User: The target is a DNA-binding MarR family transcriptional regulator from Thermosporothrix, possibly one domain of it, and the binder is a 65-residue minibinder.

Target: MNPRSVDELIHLYHAVLRMMQRPTLQDWLALDITLAQMKMLLLLFHERSLPVSEAAQALGVSAPTASQQIDRLVQAGLVQRIESSLDRRYTLVSLTSAGEQLISNLRQGQKEHVGQWIESLGSDERQQLCMALEVLVRLLTPANDETKQDQ

Starting design: FGKEFEKILEKMSEKELKELLREMLKYNLGLPEEEIEARVKNMGKEQARERLMIYYLAQEFIFSD

Predicted structure:
């Protein structure tokens, strides 16, 4: 069997990338959230808790705008305002358990989608896929210095 | 990383943003042309930029360690 052309390989590569990303992108589309809401949720997921002023600064919006966005997320049950134990007049903002679960499930859902595809393969097919992916990782990994590893 | 992409999108025209969004909906989401046009036809510049940023940030979050 003749090897496939470079153009065919590029086409297959792009098709695989699109197909693997579709379930993840569909999950985000189903959330029907605004960009501002997404940025706030991701910020709080990474930072755990922040004062409103720091959240506003991190997102590049005014404190009233951040507070309004926070109120909408509180109404949706995804974010909460917490009184600081160090200073009772100092309010922090963090994800609720529902908010944390929402964000964590999107990452876990992607892993499950990919895992199902991989589990449907026979052992020979899985080995071939592993070898092809290792070639791609090696080719796409930047060489920061020219130190070679013979091992 | 998202900051560089957001700056690039801010410099693009409405026409350019909508064309990029159509390509993403077609190739990455696999939507049929009639559904793509229904979503994009009446979008403004800011709405198209917002949708592109949402899709980009979703990809960055899913694949971040």
């Amino acid at each position: 069997m003749n090897p496939r052309s470079v153009d065919e390989l590029i086409h297959l590569y792009h098709a695989v990338l699109r197909m693997m990303q579709r379930p993840t992108l569909q999950d985000w589309l189903a959330l029907d959230i605004t960009l501002a809401q997404m940025k706030m949720l991701l910020l709080l997921f990474h930072e755990r808790s922040l004062p409103v002023s720091e959240a506003a600064q991190a997102l590049g919006v005014s404190a009233p705008t951040a507070s309004q966005q926070i109120d909408r997320l509180v109404q949706a049950g995804l974010v909460q305002r917490i009184e600081s134990s160090l200073d009772r007049r100092y309010t922090l903002v963090s994800l609720t358990s529902a908010g944390e679960q929402l964000i964590s499930n999107l990452r876990q859902g992607q892993k499950e989608h990919v895992g199902q595809w991989i589990e449907s393969l026979g052992s020979d097919e899985r080995q071939q896929l592993c070898m092809a992916l290792e070639v791609l990782v090696r080719l796409l990994t930047p060489a920061n210095d020219e130190t070679k590893q013979d091992q | 990383f998202g900051k560089e992409f957001e700056k690039i999108l801010e410099k693009m025209s409405e026409k350019e943003l909508k064309e990029l969004l159509r390509e993403m909906l077609k190739y990455n989401l696999g939507l049929p042309e009639e559904e793509i046009e229904a979503r994009v036809k009446n979008m403004g510049k800011e709405q198209a930029r917002e949708r592109l940023m949402i899709y980009y940030l979703a990809q960055e979050f899913i694949f971040s360690d």

How does the binder sit?

Advisor: Its helix 4 lies along a largely helical, hydrophobic surface. Binder E50, M53, I54 and L57 cover the target's L35 and M38 region, while binder F61 nestles among target W28, L42, F45, I103 and R107. Helix 2 reaches target R18, R22 and L25, and helix 1 supplies a salt bridge to target K39. These structures and binding effects, however plausible, are computed rather than measured.

User: The first trial is A58Q in helix 4, where alanine touches target W28. Is that positive, negative or null for affinity?

Advisor: Negative, the prediction says. No reliable pose emerges, so the cause is unclear, though glutamine may be hard to accommodate in this arrangement. The starting design remains the incumbent, the best so far.

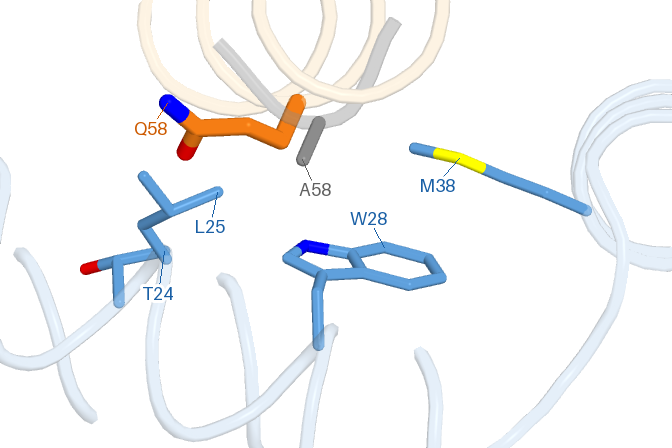
A58Q near target T24, L25, W28 and M38, with the old side chain gray, the new one orange and target residues blue. Each close-up shows one of several predicted models, with close polar atoms joined by dashes; the description keeps to bonds found in a majority of the models.

User: I62, also in helix 4, rests against target T24 and Q110. Tighter or looser binding after I62M?

Advisor: Neither, as modelled. Methionine adds target Q21 and binder F1 reaches target L42, but binder F61 loses its backbone hydrogen bond to target R107. The changes may offset each other.

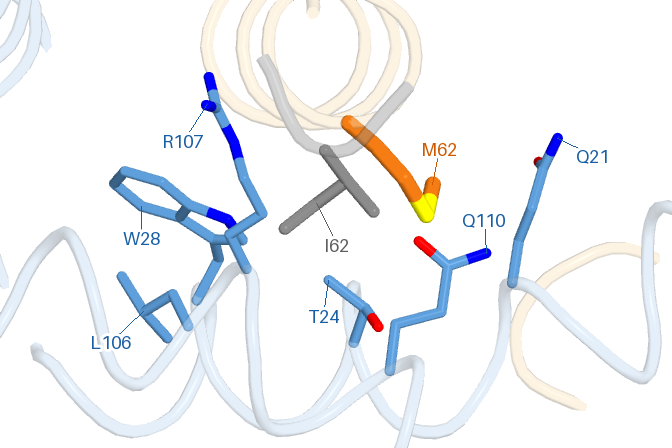
I62M near target Q21, T24 and Q110.

User: Does I62F, putting a ring against the same T24 and Q110, make a better binder?

Advisor: No, it's predicted to be no different. Phenylalanine also adds target Q21, suggesting this fairly polar spot accepts bulk without rewarding it.

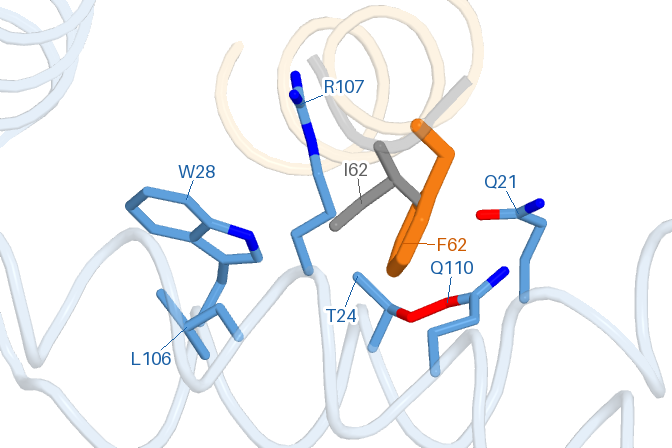
I62F near target Q21, T24 and Q110.

User: I54 in helix 4 meets target T34, L35 and M38. Would I54L raise or lower binding relative to the incumbent?

Advisor: Neither; binding is expected to hold steady. Leucine gives up T34, while binder N28 and F61 gain target R18 and L106, respectively. Either isomer seems to cover the greasy L35 and M38 adequately.

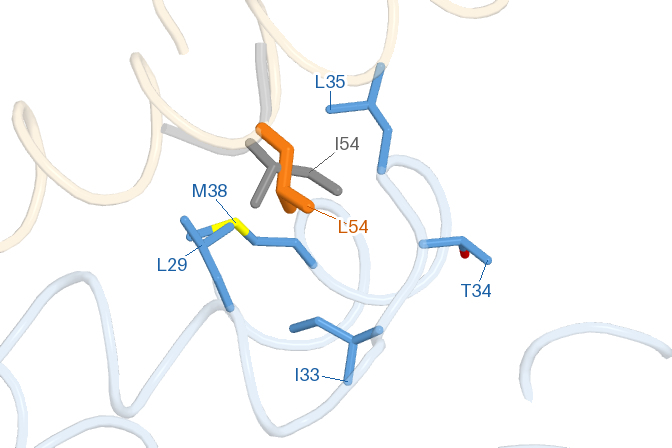
I54L near target T34, L35 and M38.

User: E6 in helix 1 forms the salt bridge with target K39. How does E6D rate?

Advisor: Null, most likely, in the prediction. Aspartate keeps the charge with less reach, but the pose is too uncertain to say whether the bridge survives.

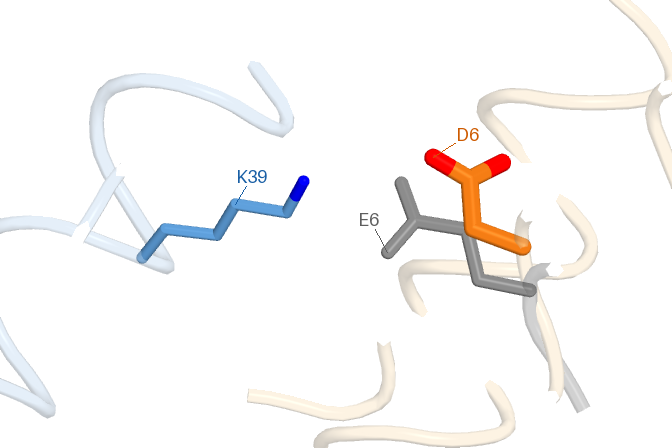
E6D near target K39.

User: Next come I54T, F61M and I62F together in helix 4. I54 covers target T34, L35 and M38, F61 fills the pocket by W28 and L42, and I62 touches T24 and Q110. Tighter or looser?

Advisor: Looser, by prediction, with no dependable pose. I62F alone is neutral, so suspicion falls on the lost hydrophobic bulk at 54 or the lost ring at 61, but this trial cannot separate them.

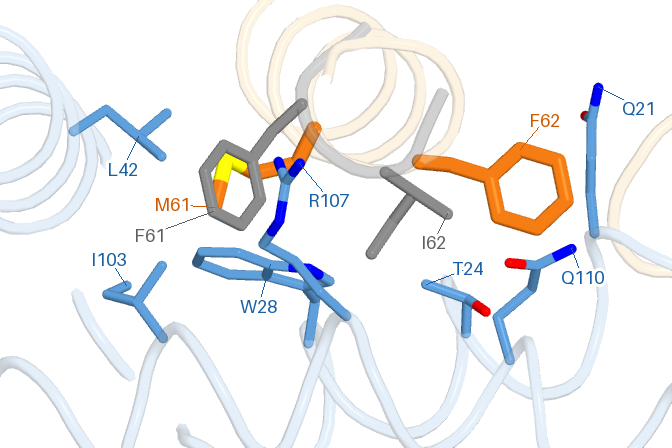
F61M and I62F near target T24, W28, L42, I103 and Q110.

User: E50 in helix 4 lies against target L35 and hydrogen-bonds to its backbone. Does E50S improve the binder?

Advisor: No, the computed binding is much the same. Serine only grazes L35, so that hydrogen bond appears dispensable.

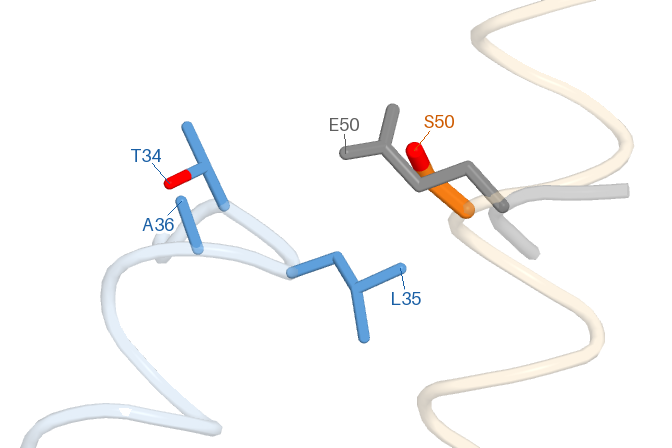
E50S near target T34, L35 and A36.

User: Binder L29 in helix 2 touches target L25. Would L29M raise or lower binding?

Advisor: Neither is expected. Methionine keeps that contact and extends to target Q26 and L29, with no evident payoff.

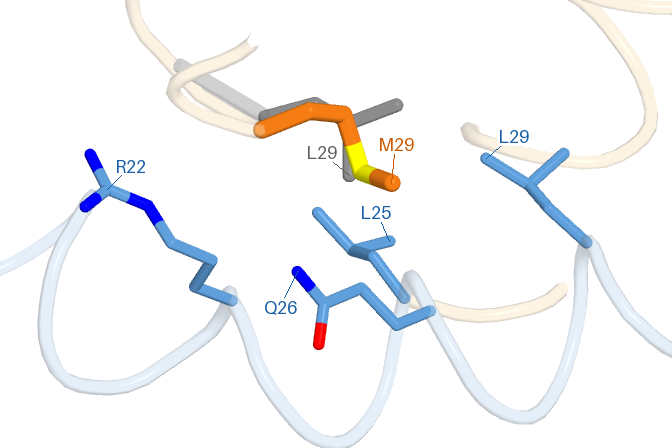
Binder L29M near target R22, L25, Q26 and L29.

User: K26 in helix 2 has no lasting contact with the target. How would you rate K26W?

Advisor: Null for predicted affinity. The pose is uncertain, so there is no evidence that the large ring finds a partner.

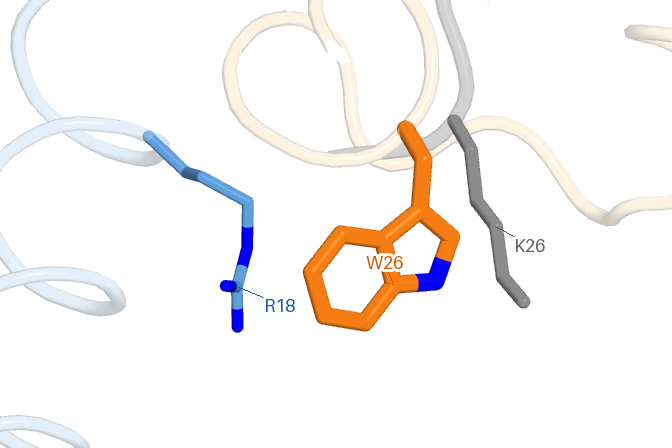
K26W near target R18.

User: Back at E50, with its hydrogen bond to target L35, is binding tighter or looser after E50N?

Advisor: Neither, really, as computed, though no trustworthy pose emerges. Together with serine, this suggests the position tolerates neutral polar residues.

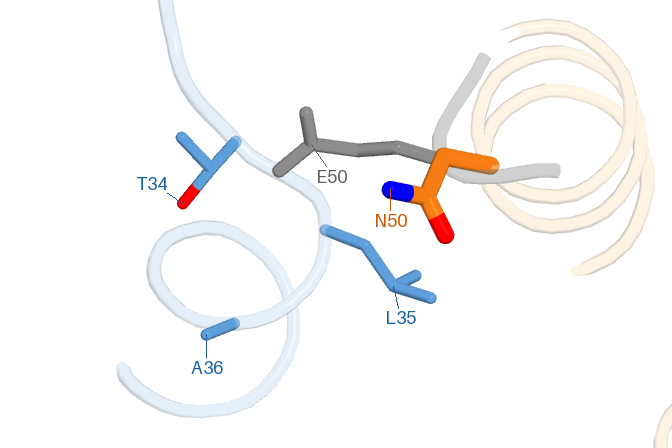
E50N near target T34, L35 and A36.

User: R39 in helix 3 just brushes target L29. Does R39N make a better binder?

Advisor: No, it's modelled as no different. Asparagine has no persistent contact, and the arginine's light touch probably contributes little. The starting design is still the incumbent.

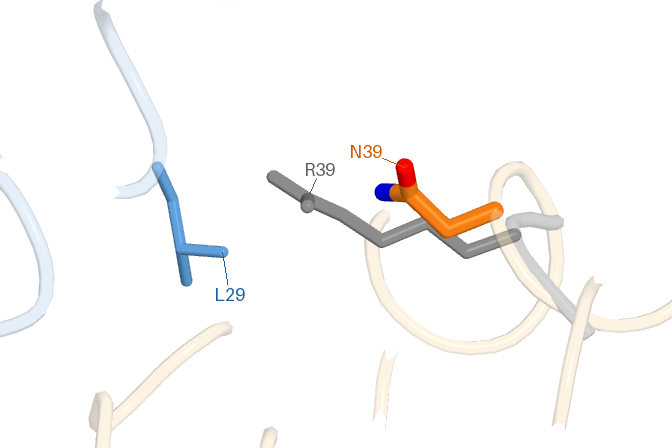
R39N near target L29.

User: This trial combines L29V in helix 2, L52V in helix 4 and D65Q at the tail. Binder L29 touches target L25, and the other two have no stable contact. Would they raise or lower binding?

Advisor: Raise it, the prediction says, and this becomes the incumbent. V29 keeps target L25 and adds Q26, including a backbone hydrogen bond. Q65 lies against target R107, binder L31 gains target L29, and V52 stays out of contact. The shorter valine may let helix 2 settle closer, but no single replacement can take the credit.

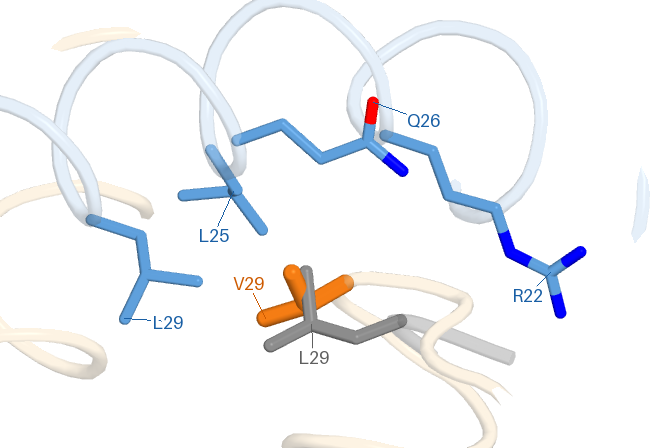
Binder L29V near target R22, L25, Q26 and L29.

User: In this incumbent, Q59 in helix 4 rests on target Q21 and L25. Is Q59H positive, negative or null?

Advisor: Null, most likely, as modelled. Histidine only skims both residues, so close packing here seems unnecessary. The incumbent stays.

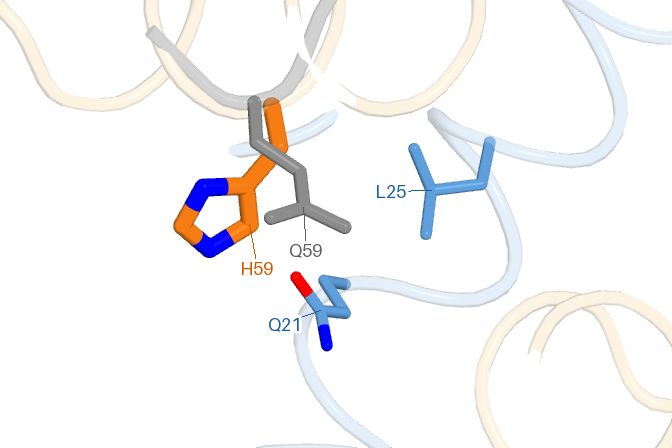
Q59H near target Q21 and L25.

User: A58Q comes up again, on the current incumbent, where alanine still touches target W28. Tighter or looser?

Advisor: Much tighter, by prediction, making this the new incumbent. Glutamine reaches target L25, M38 and L106, and binder F61 and I62 also gain L106, although Y55, L57 and Q59 each lose a contact. The longer side chain plausibly fills space that alanine leaves empty. Since the same replacement scores worse on the starting design, its fit probably depends on the intervening changes.

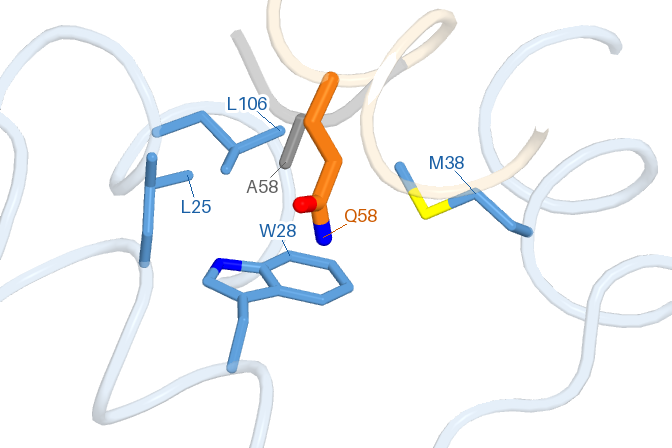
A58Q near target L25, W28, M38 and L106.

User: E50 now simply leans on target L35. Does E50L make a better binder?

Advisor: No, a far worse one in the prediction, with no credible pose, so the incumbent stays. Leucine beside leucine sounds attractive, but this edge may need a polar residue. That is tentative, since the serine and asparagine trials use an earlier design.

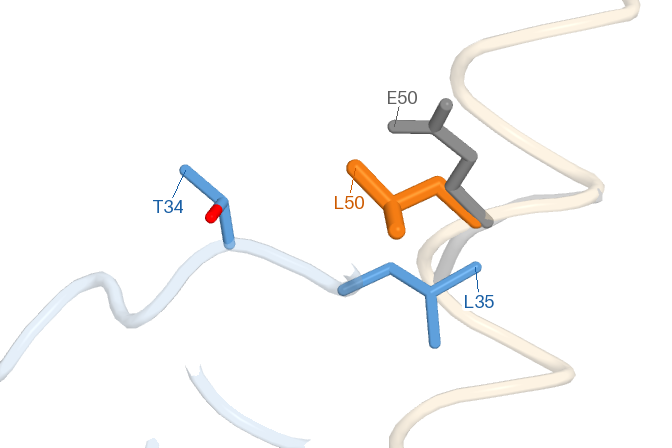
E50L, laid onto the earlier design's pose, near target T34 and L35.

User: L21 in helix 2 makes no sustained target contact. Would L21H raise or lower binding?

Advisor: It is expected to raise it, and is carried forward. Histidine makes no sustained contact either. Binder L25 gains target L29 and binder Y55 gains target L25, while binder F63 loses target Q21. A shift in the binder's own packing is possible, but the contacts don't settle the cause.

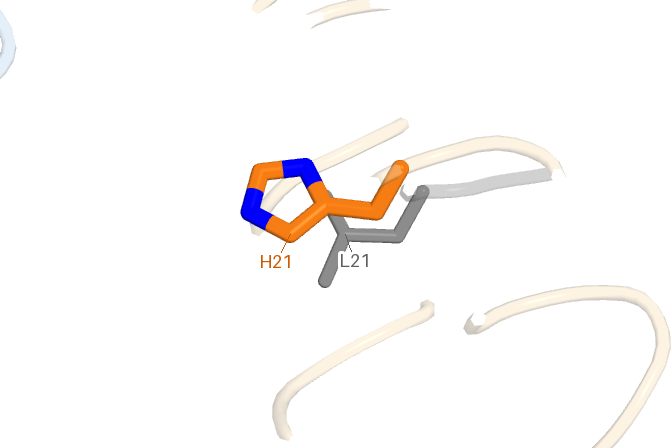
Binder L21H, with no target residue close enough to draw.

User: Now take E6A in helix 1 with Y55N and F61H in helix 4. E6 pairs with target K39, Y55 touches target L25, and F61 sits among target L42, F45, H46, I103, L106 and R107. How do they rate?

Advisor: Strongly negative for predicted affinity. A6 and N55 lose their contacts, while H61 keeps its neighbours except H46. Binder E50 regains its hydrogen bond and Q58 picks up target L25, evidently without compensating. The lost salt bridge, the lost tyrosine packing and a more polar ring in a greasy pocket could each contribute.

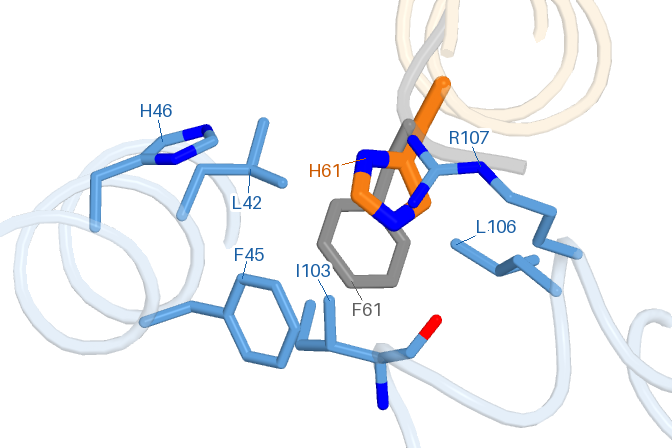
F61H near target L42, F45, H46, I103, L106 and R107.

User: Which design is best overall?

Advisor: The one carrying L21H, L29V, L52V, A58Q and D65Q. It is predicted to bind far better than the start, with a confidently modelled interface.

Final design: FGKEFEKILEKMSEKELKELHREMLKYNVGLPEEEIEARVKNMGKEQARERVMIYYLQQEFIFSQ

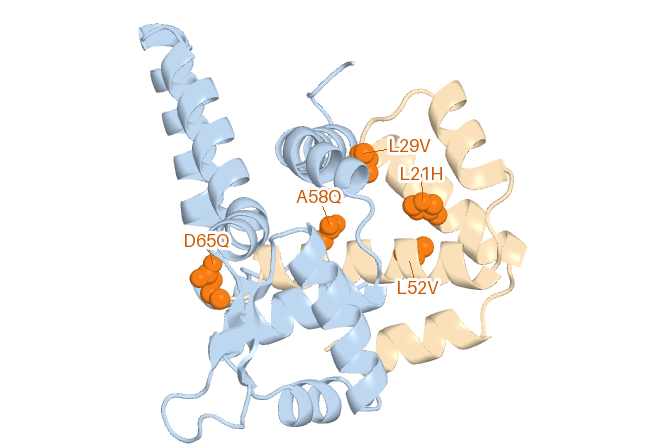
The final complex, with the target pale blue, the binder pale orange and side chains that differ from the start as orange spheres.

User: So what does this target want from a binder?

Advisor: The predictions favor a helix presenting hydrophobic side chains: isoleucine or leucine at 54 against target L35 and M38, flanked by M53 and L57, and phenylalanine at 61 in the pocket around target L42, F45, I103 and L106. Glutamine at 58 reaches target M38 and L106, but is favored only with V29, V52 and Q65 already present. Histidine is preferred to leucine at 21, apparently for an indirect reason.

Around that core, the best design keeps binder E6 paired with target K39, Y55 and V29 against target L25, and backbone hydrogen bonds to target R22, Q26 and R107. Positions 59 and 62 tolerate the alternatives tried, and extra contacts alone promise little. The predictions argue against leucine at 50, where polar residues are accepted, and against trading several core hydrophobic side chains for smaller or more polar ones, though the evidence for F61, Y55 and E6 comes only from combined replacements.